Minibinder design against a Phocaeicola DUF2971 domain-containing protein

Target (possibly one domain of the protein): MAQHYYKFRSLQNLKRFIDIILNERLYASRYDELNDPMEGVYLANSSNGNIIRLLREEKYKTRICSLSTDYRHTLLWSHYADSHTGCCIEVSAVNERELPTTVRYIEHIPVVNDIQEGKELLSHKSTVWEYEKEVRYFRKTSYLNIRIYRIIFGLKVSNDDYRFYEKLIRAINPMIEICRINKEDIEDGYI

Starting binder, 82 residues: MAELFDKLMEAEAGGDPEKYRKEQKEFFKHLMDVNFGKFSEEELKAIDKKLEDLKEEAKSVGPEAKAQVDFLIEFYKFLLSQ

In silico complex, binder last:
Amino acid sequence: MAQHYYKFRSLQNLKRFIDIILNERLYASRYDELNDPMEGVYLANSSNGNIIRLLREEKYKTRICSLSTDYRHTLLWSHYADSHTGCCIEVSAVNERELPTTVRYIEHIPVVNDIQEGKELLSHKSTVWEYEKEVRYFRKTSYLNIRIYRIIFGLKVSNDDYRFYEKLIRAINPMIEICRINKEDIEDGYI
Amino acid sequence: MAELFDKLMEAEAGGDPEKYRKEQKEFFKHLMDVNFGKFSEEELKAIDKKLEDLKEEAKSVGPEAKAQVDFLIEFYKFLLSQ
């Protein structure tokens, strides 16, 4: 049974949106393209310049496709769906033998004493991001192949925009379910 | 549809503006042919309004954002011409 994950996106880049729904793939970024400049930061035991160089090379050659296990947190919609004017794409990875890596949320910058793979260097974030419930697929290539189940439109997407995207999706990939999020789903995190 | 979109992306990467415009028009035409449905008069008015807003936005955005806005501008222009 395939696990479902969620990719938040702005709707500002129509060409990229078309690529996603037509070619059923998500772009895998390098770490320096991510929104948090602390991504991949570590404290190296720097007695050996070759180790430092090899660690940098491991980070750089490793590509990341970031997904969430939860589509309900309001900050995800605010930060990653263009202030609720974007969407959330419900997907599963195809042709992947391994489960995605769950991001480990830490209070302190990690200390790295020896050579590590890029996956290991890029599997942590500050606890301030814990609400993201992030999982990562690590790739050597630019794309993760996916199956798309549903596209969920944000609270601030106008009716006219919703109908426009609905028509577009149905023309390109009619198997995709299309809906709008409701406010109850977003606010379930209150105590 | 995927083959036409690939040709469009190849033309963009190749840096040939005339080829890009030709492939873009072919992709939009194909998209209309496969049931990108009719828009109501009210919907077309909304599209026309957004097109004017995008043209204004295009005057003040950086190069990368301009390419994104320009693609949407051309798509809306194509829709309104149908």

The target site is largely helical. L14, I18, L22, F164, L168, A171 and I172 supply its hydrophobic surface, while Q12, N13, K15, D19, N23, D160, D161, R163 and K167 supply polar and charged groups. The binder meets it with four helices and nearby loop residues, and the starting design is the first running best. All structures and binding effects here are model predictions, and experiments might show otherwise.

Trial 1. Q68->D leaves computed binding about the same. Binder Q68, on helix 4, rests against target loop residue N13. The shorter aspartate keeps that contact and adds a hydrogen bond to it, which brings no evident benefit. The mutation is not kept.

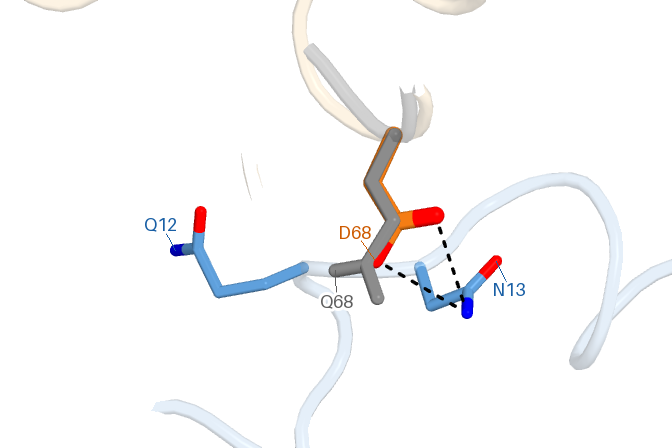
Q68->D beside target Q12 and N13, with the old side chain gray, the new one orange and target residues blue. Throughout, dashed lines are the polar contacts of just the one model drawn; the text goes by what most predictions agree on, which may be fewer bonds.

Trial 2. F5->T + L72->E is expected to make little difference to affinity. On binder helix 1, F5 covers target K15, I18, D19 and L22, whereas the small, polar threonine touches D19 and hydrogen-bonds to N23. On helix 4, E72 still meets target L14. The pose shifts: binder A2 moves from target L22 to N23, and binder D6 forms a salt bridge with target R25. Binder M1 loses target I172, and binder Y20 loses its hydrogen bond to target K15. New polar contacts may offset those lost. Neither mutation is kept.

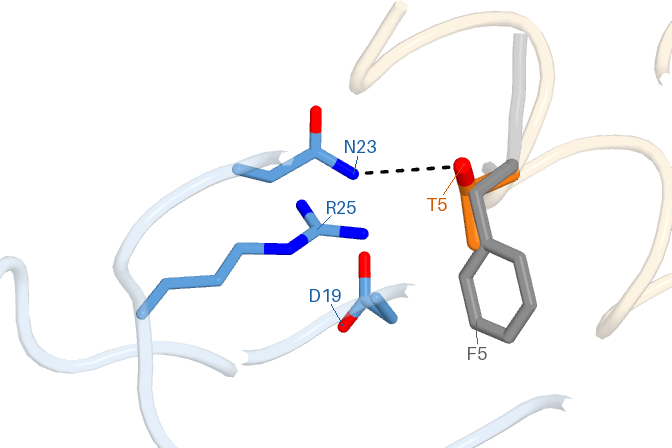
F5->T near target D19, N23 and R25, with the old binder laid onto the new pose.

Trial 3. L31->F is predicted to destabilize the complex severely. Binder L31, on helix 2, fits against target L168 and I172, and with phenylalanine the model cannot place the binder reliably. Both side chains are hydrophobic, so the larger, rigid ring probably fits the space poorly. Leucine stays.

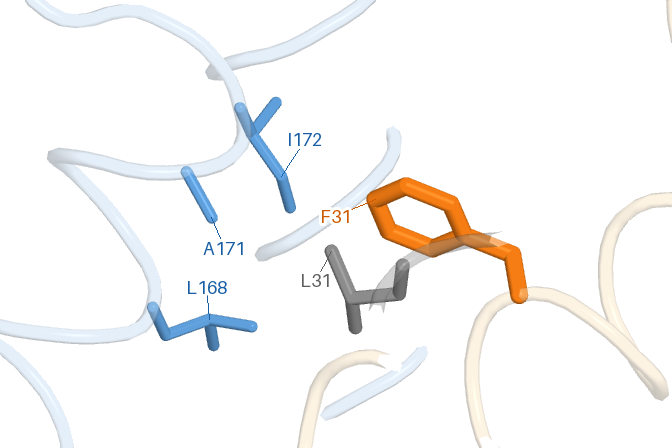
L31->F on the earlier pose, with target L168, A171 and I172.

Trial 4. With V34->E, computed binding hardly moves. Binder V34, on helix 2, only grazes target A171, and glutamate finds no lasting partner. The position seems peripheral enough to accept a charge without gaining from it. The running best is unchanged.

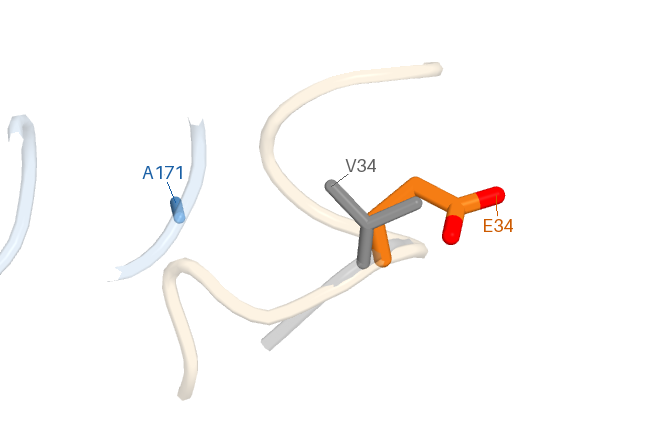
V34->E near target A171.

Trial 5. F5->Y is expected to reduce affinity sharply. The binder's phenylalanine lies across target K15, I18, D19 and L22, but the tyrosine variant has no dependable binding pose. The added hydroxyl may crowd the site or be buried without a partner, a problem the much smaller threonine could avoid in its shifted pose. F5 is retained.

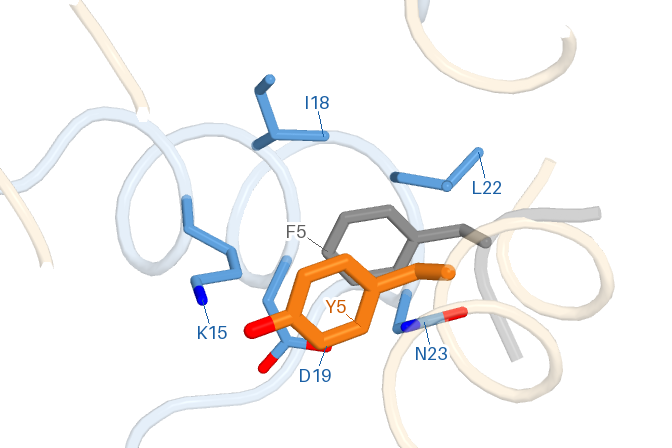
F5->Y on the earlier pose, with target K15, I18, D19, L22 and N23.

Trial 6. F71->A sends computed binding far down. From binder helix 4, F71 reaches target L14, K15 and I18, and the alanine variant cannot be docked with confidence. A methyl group likely leaves that surface uncovered while offering no other interaction in return. The mutation is dropped.

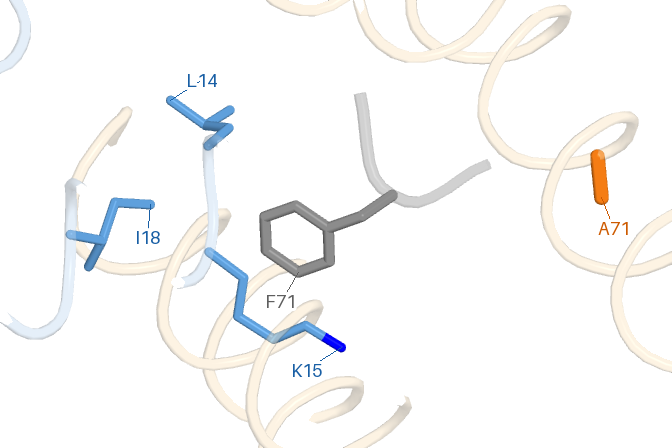
F71->A on the earlier pose, with target L14, K15 and I18.

Trial 7. M1->Q is predicted to destabilize the complex greatly. Although it sits at the binder's tip, M1 lies against target L22 and I172. Glutamine is similar in length, yet leaves the pose uncertain, probably because its polar amide suits these aliphatic partners poorly. Methionine remains.

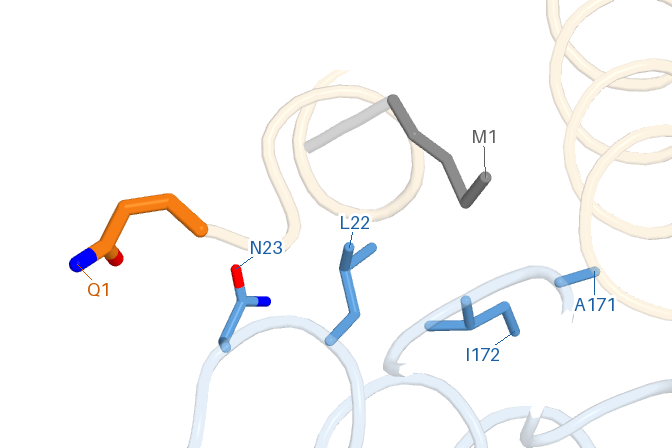
M1->Q on the earlier pose, with target L22, N23, A171 and I172.

Trial 8. For E12->I, expected affinity is much reduced. Binder E12, on helix 1, forms a salt bridge with target K15. Isoleucine cannot pair with a charge, and the model finds no convincing complex, which suggests that the bridge helps anchor the binder. E12 is kept.

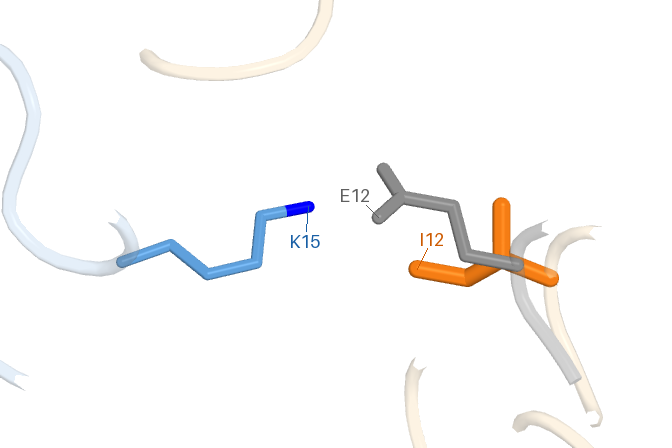
E12->I on the earlier pose, with target K15.

Trial 9. Computed binding goes down steeply with F36->P + Q68->Y. Binder loop residue F36 contacts target F164, K167, L168 and A171, while binder Q68 meets target N13. The variant has no reliable pose. Proline removes a broad aromatic contact and tyrosine adds bulk at the other site, but their effects cannot be separated here. Both are discarded.

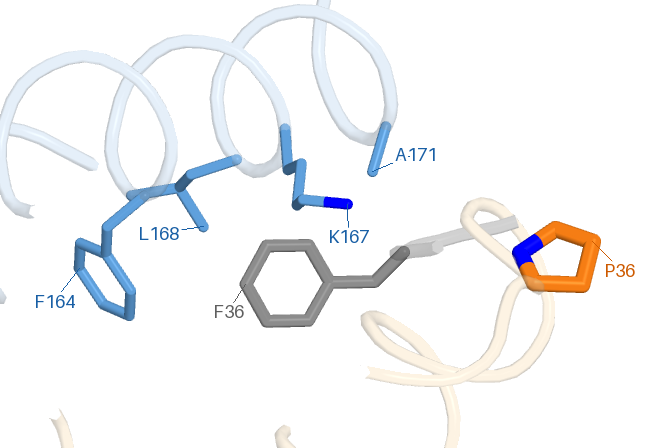
F36->P on the earlier pose, with target F164, K167, L168 and A171.

Trial 10. Q68->S + F71->D leaves expected affinity roughly level. Binder S68 only brushes target Q12 and N13. D71 replaces the ring's contacts at target L14, K15 and I18 with a salt bridge to K15, against which binder E12 and Y20 now also settle. Binder A2 and F39 lose target L22 and F164, respectively. The charge pair may compensate for the missing ring as alanine could not, though the serine could also contribute. The pair is not adopted.

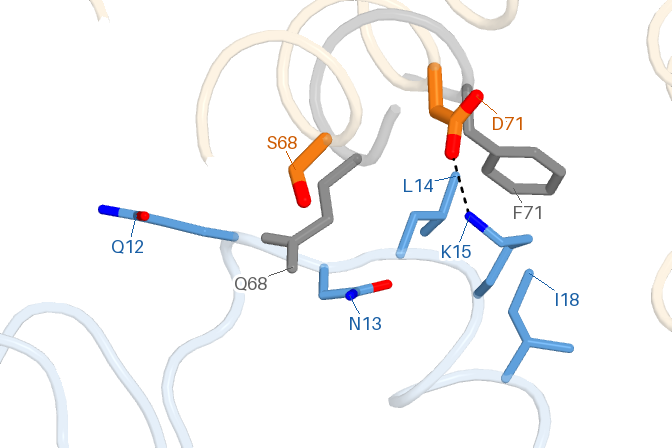
Q68->S + F71->D with target Q12, N13, L14, K15 and I18.

Trial 11. F36->P + K38->N is predicted to leave the complex about as stable as before. In the binder loop, P36 gives up the phenylalanine's contacts with target F164, K167, L168 and A171. N38 preserves the backbone hydrogen bond to target K167, which needs no particular side chain, and binder L72 loses target L14. The contacts do not explain why so much loss is tolerated, but F36->P evidently need not be harmful in every combination. The running best stands.

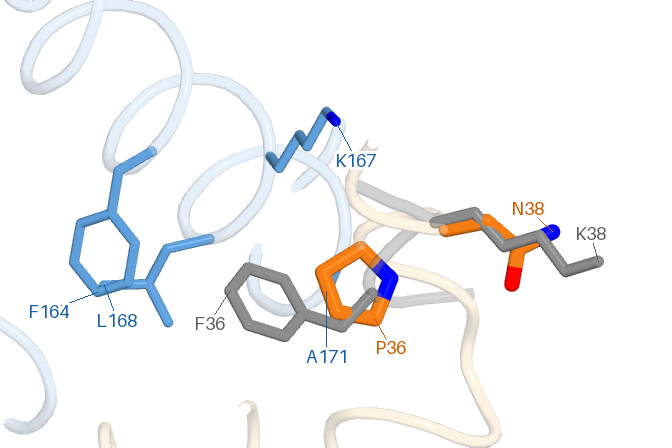
F36->P + K38->N with target F164, K167, L168 and A171.

Trial 12. K50->R has little effect on computed binding. Either basic side chain reaches from binder helix 3 to form a salt bridge with target D161, so the two appear interchangeable here. Binder L72 again loses contact with target L14, at no apparent cost. Lysine stays.

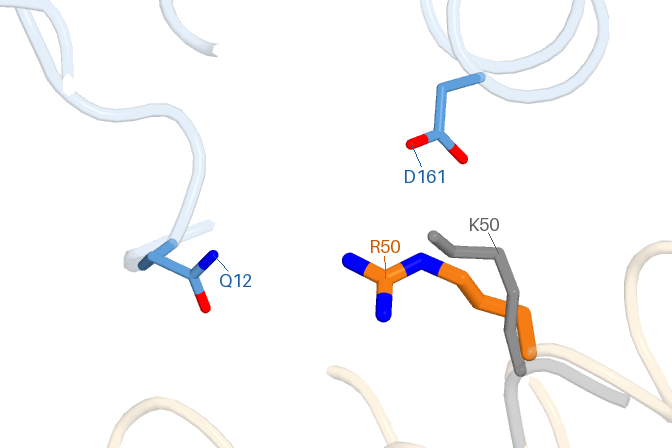
K50->R with target Q12 and D161.

Trial 13. A large drop in affinity is expected from E12->M. The binder again loses its acidic partner for target K15, and no trustworthy pose emerges. Flexible methionine fares like branched isoleucine, pointing to the missing charge more than to shape. The mutation is set aside.

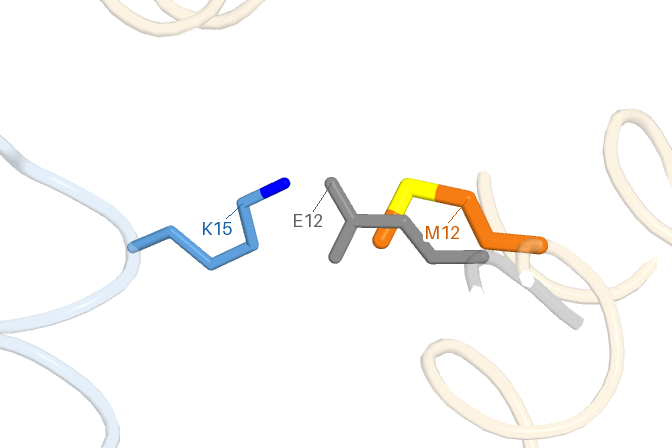
E12->M on the earlier pose, with target K15.

Trial 14. E43->A is predicted to destabilize the complex strongly. Binder E43, on helix 3, lies along target R163 and forms a salt bridge with it. Alanine has neither the reach nor the charge, which probably explains why the binder's placement becomes uncertain. Glutamate is retained.

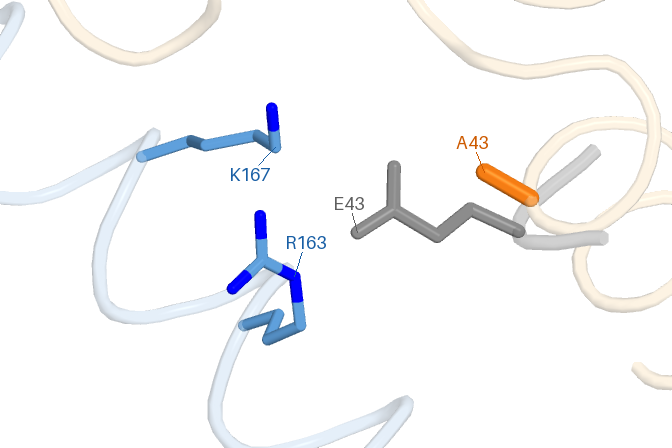
E43->A on the earlier pose, with target R163 and K167.

Trial 15. With F5->L + F36->P, computed binding goes far down. The binder loses the ring over target I18 and L22 together with the ring over target F164 and L168, and no well-defined pose remains. Each position has tolerated a replacement in another pairing, so the cause could be leucine's fit, proline without N38, or the combined loss. Neither mutation is kept.

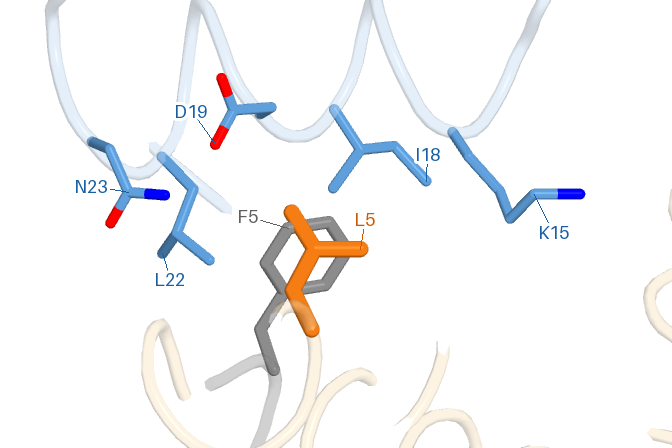
F5->L with target K15, I18, D19, L22 and N23.

Trial 16. Y76->V is expected to reduce affinity substantially. Binder Y76, on helix 4, leans against target F164, and the valine variant yields no credible pose. A short, branched side chain probably cannot reach that ring, and valine is also a poor helix former. Y76 stays.

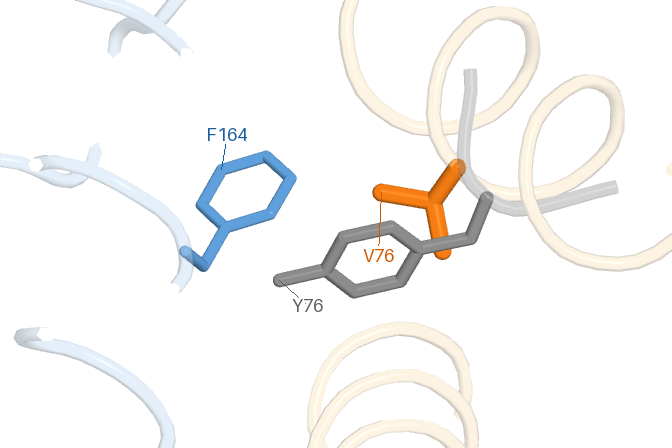
Y76->V on the earlier pose, with target F164.

Trial 17. I47->Y is predicted to stabilize the complex. Binder I47, on helix 3, has no consistent target contact, whereas the longer tyrosine reaches target F164. This aromatic contact appears to outweigh the accompanying losses: binder F36, F39 and F71 separate from target A171, F164 and I18, respectively. The variant becomes the running best.

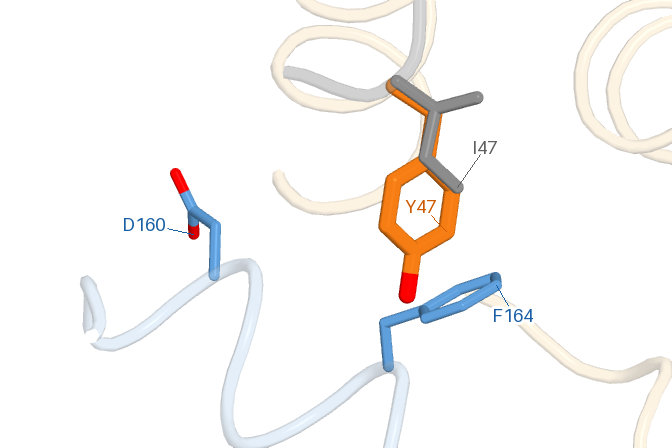
I47->Y with target D160 and F164.

Trial 18. F39->L + L72->A, made on the Y47 design, is expected to enhance affinity. Binder loop residue F39 lies against target K167, which leucine only skims, while A72 on helix 4 still touches target L14. Binder F71 regains target I18, and binder L31 and L79 lose target L168 and F164, respectively. Smaller side chains may let the surfaces settle together differently, but the contacts give no clear explanation, and neither mutation can be credited alone. Both are carried forward.

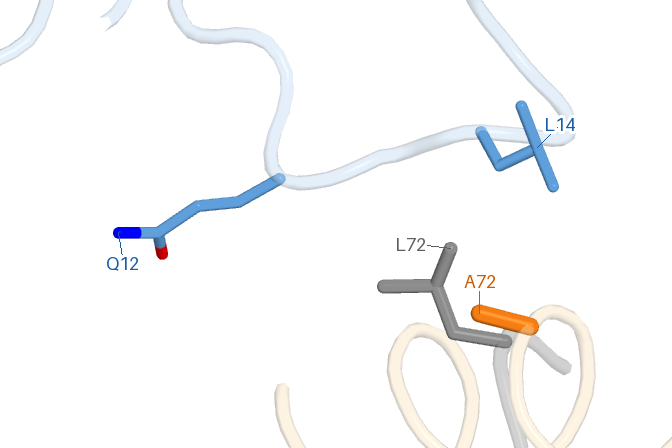
L72->A with target Q12 and L14.

The overall best design carries F39->L + I47->Y + L72->A. It has a confidently modelled interface and is predicted to bind better than the start.

Final binder: MAELFDKLMEAEAGGDPEKYRKEQKEFFKHLMDVNFGKLSEEELKAYDKKLEDLKEEAKSVGPEAKAQVDFAIEFYKFLLSQ

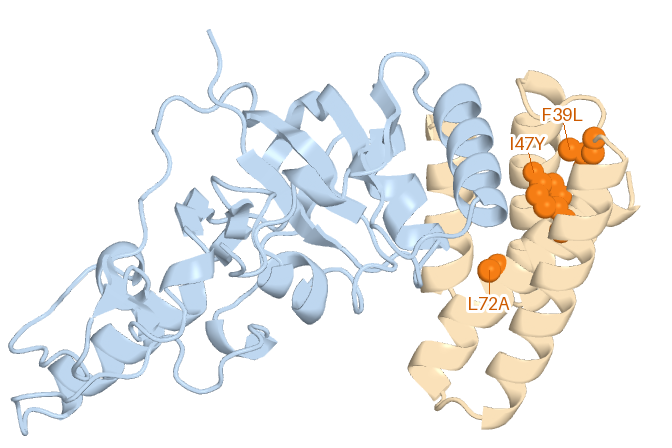
The final complex, with the target pale blue, the binder pale orange and side chains that differ from the start as orange spheres.

The predictions favor a binder that covers both hydrophobic stretches of this target with well-fitted side chains. Around target L14, I18, L22 and I172, that means phenylalanine at binder positions 5 and 71, methionine at 1 and leucine at 31. Target F164 favors aromatic neighbors: binder F36, Y47, F75 and Y76 surround it, with single mutations supporting both tyrosines. Smaller residues at binder 39 and 72 are favored as a pair.

The predictions also favor complementary charges. Binder E12 pairs with target K15, and either lysine or arginine at binder 50 suits target D161. Binder 43 favors glutamate, which pairs with target R163 at the start and with K167 in the final design, where binder E42 takes over R163. Binder 34 accepts glutamate and 68 accepts small polar residues, without predicted gain.

The changes to avoid in the binder are uncharged replacements at 12 or 43, a polar amide at 1, extra bulk at 5 or 31, and truncation of 71 or 76 to a small nonpolar residue. Polar replacements at 5 and 71 are tolerated in paired mutations where they find new target partners, but neither pair improves predicted binding.